The target is a lipocalin-like domain-containing protein from Maribacter.

Target sequence: MKLRFLIVLSMLFFACNTDDEPVIADAALEGEWQLLNVVCYCSFEPDTDFSLTKINFDTDRSRVTVIHDGQYSFFREAGEHFYGGQGDRIGFSDDTVYRFEVEGSLLTLTLQDNPEIADDEVTFVFKR

Starting minibinder sequence: SRRAHRELVREFRRIAREMKRLPGLMARDRKFLKGLEELIDALAANPNLSKKEVVKLYKKFKRRQGLPPTKKEQRAMRKLRRAMLRYLRQ

All structures and effects on binding described here are computed predictions, and none has been measured.

## Mutant 1: V55→R/R81→K

The double swap V55→R/R81→K is expected to give a much weaker binder than the starting design. Binder V55, in helix 3, only grazes target E116. Binder R81, in helix 4, hydrogen-bonds to the backbone of target D94, rests against I117 and forms a salt bridge with D119. The mutant has no reliable modelled placement. Lysine may be unable to replace arginine's broad hydrogen-bonding group, but the effects of the two swaps cannot be separated.

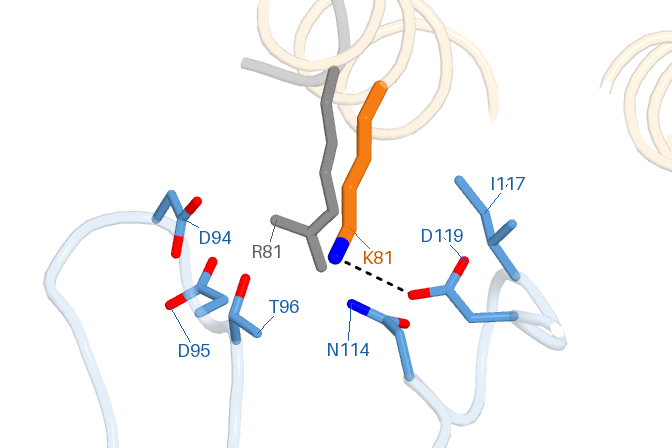
R81→K is shown near target D94, I117 and D119, with the old side chain gray, the new one orange and target residues blue. Each close-up shows one of several predicted models, with close polar atoms joined by dashes; a bond that most other predictions lack is treated as absent in the text.

## Mutant 2: R28→N

R28→N, in helix 2, is expected to hurt binding severely. The arginine forms a salt bridge with target E45, which a short, neutral asparagine cannot reproduce. Since the mutant's position on the target is uncertain, it is unclear whether that bridge explains the loss. The starting design remains the current lead.

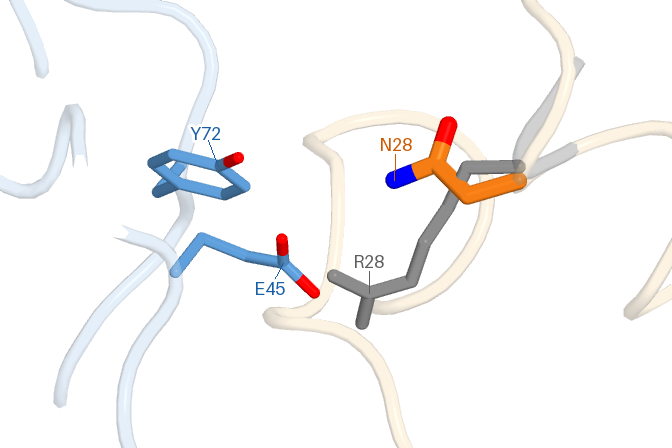
R28→N is overlaid on the earlier pose, beside target E45 and Y72.

## Mutant 3: L85→M

With L85→M in helix 4, the design is expected to be a weaker binder. Leucine lies against target I117, while no dependable contacts can be assigned to methionine. Both side chains are hydrophobic, so leucine's compact, branched shape may suit this site better than a flexible chain.

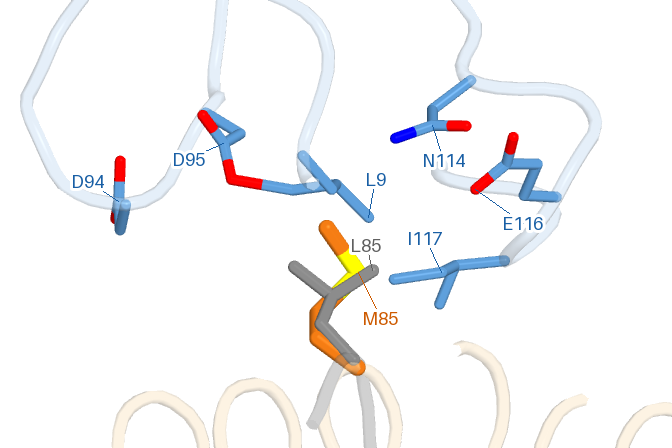
L85→M appears with target D95, N114, E116 and I117.

## Mutant 4: P69→Y

P69→Y, in the loop between helices 3 and 4, is expected to help. Proline and tyrosine both form a main-chain hydrogen bond with the backbone of target S73. Elsewhere, binder R28 loses its salt bridge to target E45, which is thus apparently dispensable, and binder R81 loses its packing against target I117. These contacts do not explain the gain, although removing proline may relax the loop. This mutant becomes the current lead.

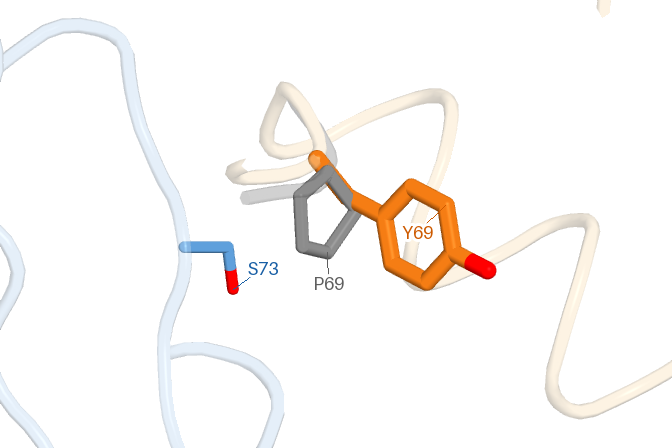
P69→Y is shown next to target S73.

## Mutant 5: L85→A

L85→A is expected to make a far weaker binder than the current lead. In that lead, binder L85 contacts both E116 and I117 of the target, but with alanine no convincing complex emerges. A methyl group is probably too small to reach this target loop.

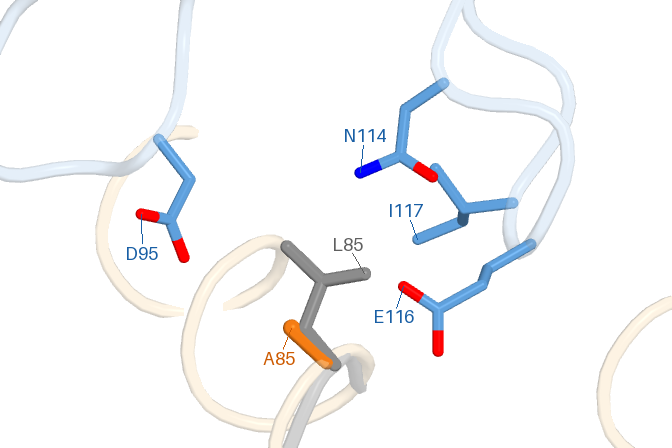
L85→A is superimposed on the earlier pose near target E116 and I117.

## Mutant 6: L85→K

The swap L85→K is expected to hurt substantially. It replaces the leucine resting on target E116 and I117, and leaves the binding mode unresolved. Lysine could in principle pair with the nearby acidic residues, so the result suggests that nonpolar packing matters more here than complementary charge.

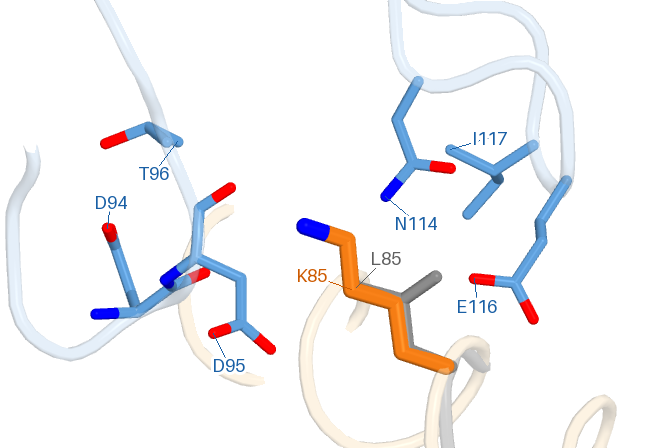
L85→K is placed on the earlier pose among target D94, D95, E116 and I117.

## Mutant 7: R81→H

The R81→H mutant is expected to be a much weaker binder. In the current lead, binder R81 hydrogen-bonds to the backbone of target D94 and pairs with D119. Histidine is shorter and mostly uncharged at neutral pH, so it probably cannot span these partners, though the mutant's geometry is too uncertain to confirm this.

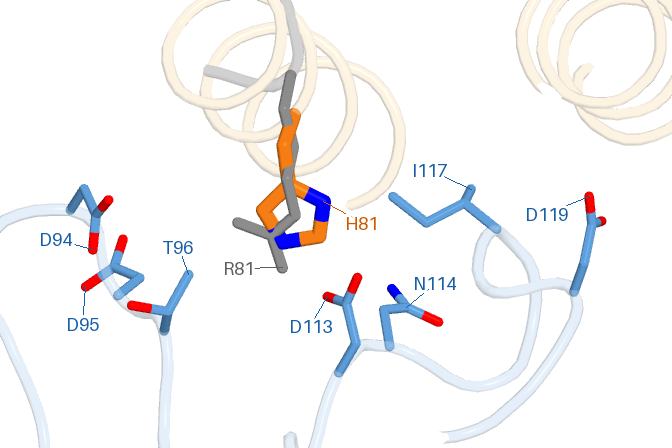
R81→H is drawn with target D94, N114, I117 and D119.

## Mutant 8: R81→Y

R81→Y is expected to hurt binding greatly. It removes the arginine linking the target's D94 backbone and D119 side chain, and the resulting complex is poorly defined. Tyrosine offers bulk and a hydroxyl but no positive charge, suggesting that size alone does not satisfy this acidic site.

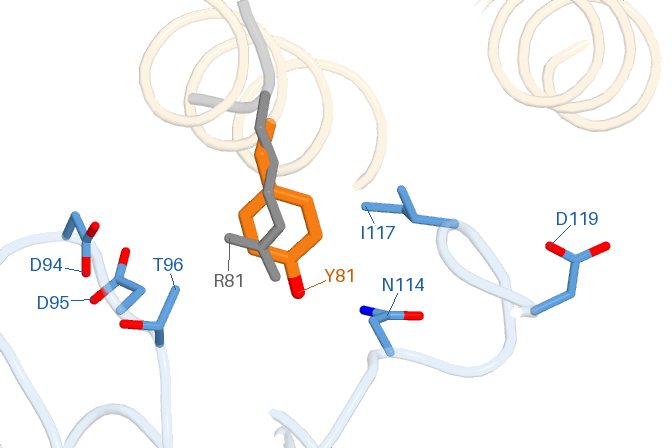
R81→Y is shown among target D94, T96, I117 and D119.

## Mutant 9: P68→I

The loop swap P68→I is expected to yield a far weaker binder. In the current lead, binder P68 nestles against target F44, E45, T48, Y72 and F74, whereas the isoleucine mutant cannot be placed with confidence. Isoleucine is also nonpolar, so the loss may reflect the shape of the proline ring or its restraint on the backbone.

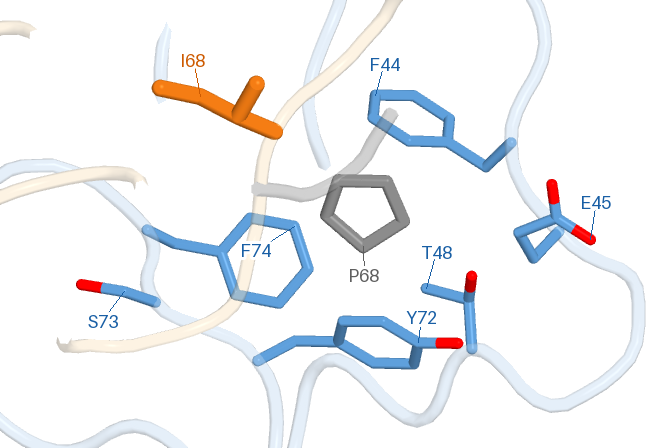
P68→I is overlaid on the earlier pose beside target F44, Y72 and F74.

## Mutant 10: R75→H/L85→A

Together, the helix 4 swaps R75→H/L85→A are expected to hurt severely. Binder R75 leans on target E77, and binder L85 on target E116 and I117; the mutant offers no trustworthy contacts for comparison. L85→A alone already causes a large predicted loss, so this pair says little about histidine at position 75.

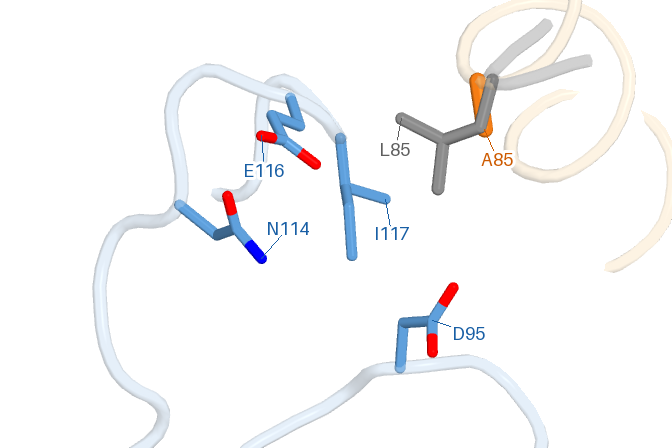
The L85→A swap of this pair appears near target E116 and I117.

## Mutant 11: R75→N/L88→R

R75→N/L88→R, also in helix 4, is expected to produce a much weaker binder. Beforehand, binder R75 contacts target E77, and binder L88 just brushes target E116 and I117. Afterwards, the binder has no well-defined position. Either the shorter side chain at 75 or the new charge at 88 could be responsible.

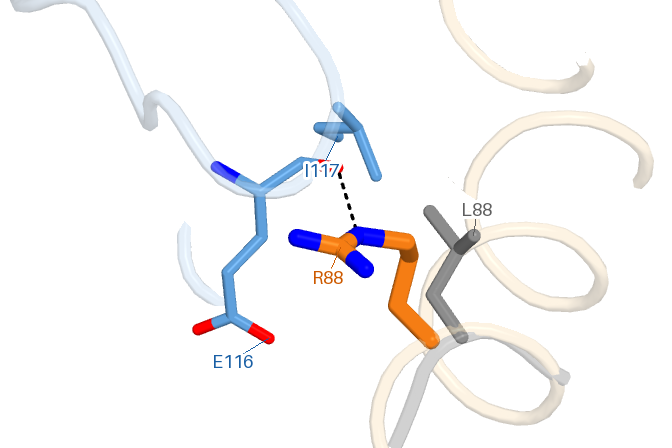
L88→R is shown beside target E116 and I117.

## Mutant 12: L67→P/K71→L

With the loop swaps L67→P/K71→L, the design is expected to be a stronger binder. Binder L67 contacts target C42 and F44 and shares a backbone hydrogen bond with E45, whereas proline sits against target C40, C42 and V122. Binder K71 touches target H68 and hydrogen-bonds to the backbones of H68, G70 and Q71. Leucine instead rests on target E77 and makes a backbone hydrogen bond to S73.

The changes spread further. Binder M26 gains contact with target Y72, binder K62 a salt bridge to target D119, and binder R63 a backbone hydrogen bond to target D120. Binder P68 leaves target F44, E45 and Y72. The loop appears to settle into a better fit, though neither swap can be credited alone. Both are carried forward in the current lead.

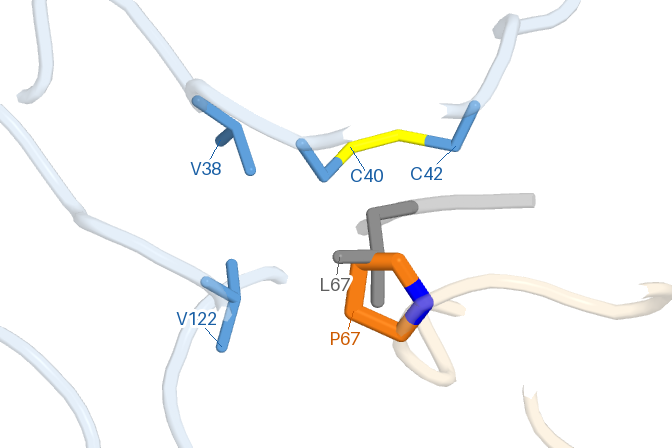
L67→P is shown near target C40, C42 and V122, with the old binder superimposed on the new pose.

## Mutant 13: Y69→A

Y69→A is expected to leave binding about unchanged. In the current lead, binder Y69 lies against target F44, E45, Y72 and F74 and hydrogen-bonds to the E45 backbone. Alanine retains only the F74 contact and the main-chain bond to target S73. Meanwhile, binder R81 gains contacts with target D95 and T96, and binder Q74 loses its hold on target S73. The backbone interaction at position 69 may therefore matter more than the aromatic ring. The current lead keeps tyrosine.

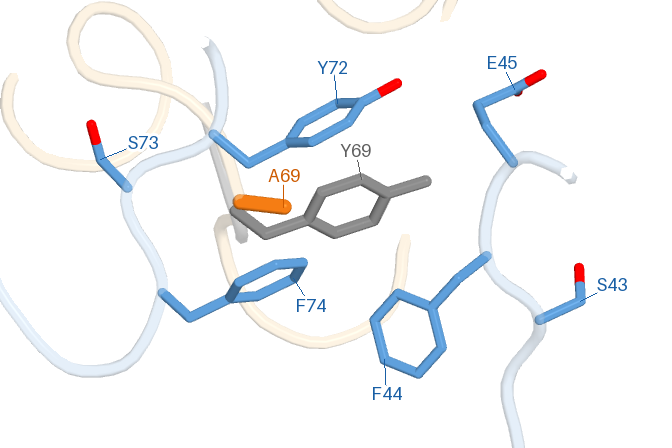
Y69→A appears with target F44, E45, Y72, S73 and F74.

## Mutant 14: L85→S

L85→S is expected to hurt markedly. Leucine still covers target E116 and I117 in the current lead, and the serine mutant has no reliable bound arrangement. A small polar side chain presumably cannot supply the packing, in keeping with the other swaps at this position.

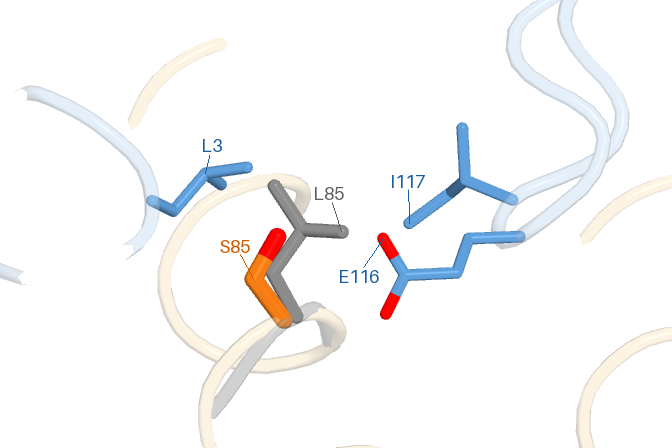
L85→S is laid over the earlier pose near target E116 and I117.

## Mutant 15: R81→Y

Introduced into the current lead, R81→Y is expected to give a weaker binder. Tyrosine keeps arginine's contact with target I117 and both touches and hydrogen-bonds to N114, but gives up the D94 backbone bond and the D119 salt bridge. Binder L85 also parts from target E116 and I117, and binder Q74 from target R76. The new interactions apparently fail to offset the lost charge pairing and disturbed packing.

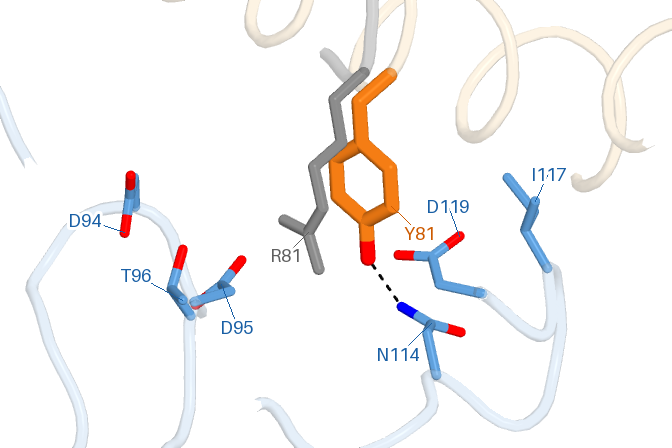
R81→Y is drawn beside target D94, N114, I117 and D119.

## Mutant 16: L71→R

The loop swap L71→R is expected to hurt. Arginine preserves the backbone hydrogen bond to target S73 but lacks leucine's packing against E77, and binder R75 loses its salt bridge to that same glutamate. A nearby acid does not guarantee a benefit from added positive charge, and here the arginine may instead unsettle its neighbours.

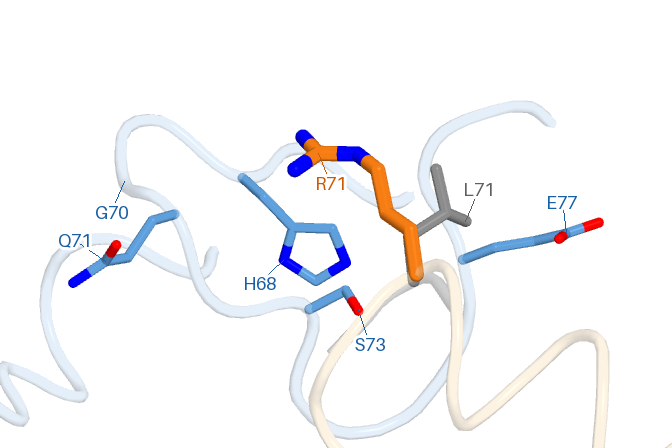
L71→R is shown with target Q71, S73 and E77.

## Mutant 17: R63→N/R75→V

The R63→N/R75→V mutant is expected to be a far weaker binder. In helix 3, binder R63 makes a backbone hydrogen bond to target D120, while asparagine finds no lasting partner. At binder position 75, the salt bridge to target E77 gives way to glancing contact with Y72 and S73. Binder M26, K62 and Q74 also lose their interactions with target Y72, D119 and R76, respectively. Valine's poor fit to helices may contribute, but neither swap is tested alone.

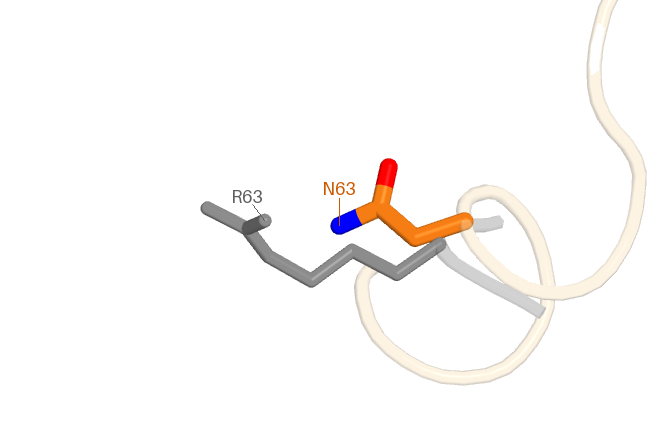
R63→N is shown with the old binder overlaid on the new pose and no target residue near enough to draw.

## Mutant 18: R75→P

R75→P is expected to help binding. Proline trades arginine's salt bridge with target E77 for packing against the same residue, and binder R89 gains a salt bridge to target D95. Binder R63 loses its backbone bond to target D120, binder L71 its contact with target E77, and binder Q74 a hydrogen bond to target S73. Position 75 lies early in helix 4, where proline is often tolerated and may steady the start of the helix. This swap is kept.

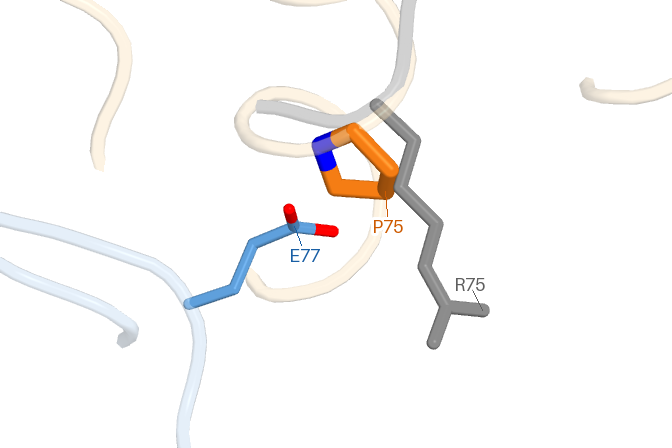
R75→P is shown next to target E77.

## The resulting design

Mutant 18 is the best design overall. It carries L67→P/P69→Y/K71→L/R75→P, has a confidently predicted interface, and is expected to be a much stronger binder than the starting design.

Final sequence: SRRAHRELVREFRRIAREMKRLPGLMARDRKFLKGLEELIDALAANPNLSKKEVVKLYKKFKRRQGPPYTLKEQPAMRKLRRAMLRYLRQ

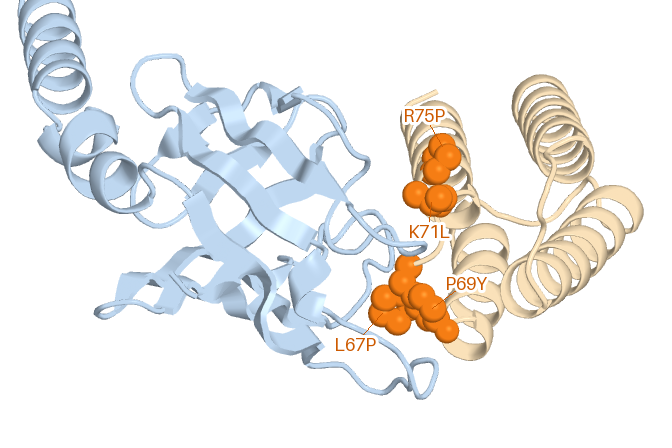
The whole final complex is shown with the target pale blue, the binder pale orange and the side chains that differ from the start as orange spheres.

## What the predictions favor

The clearest preferences lie in binder helix 4. Position 81 favors arginine, which in the final model reaches the backbones of target D94 and D95 and pairs with D119. Position 85 favors leucine against target E116 and I117. Around them, binder M84 and L88 extend the packing, binder R78 pairs with target E77, and binder R89 with target D95 and E116, though none of these is varied alone. Binder Y58, K59 and K62 add support from helix 3 at target I117 and A118.

In the binder loop, the predictions favor P67 against target C40 and C42, combined with binder L71. Position 69 bonds through its backbone to target S73 and accepts tyrosine or alanine. Just beyond the loop, proline at binder position 75 is preferred to arginine, despite the adjacent target E77.

The predictions argue against histidine or tyrosine at binder position 81, and against small, charged or more flexible replacements for L85. R28→N, P68→I and L71→R are also best avoided. Overall, this acidic target surface is predicted to favor positive side chains where they reach a specific partner, together with closely fitted nonpolar contacts and a loop shaped to meet the target's backbone.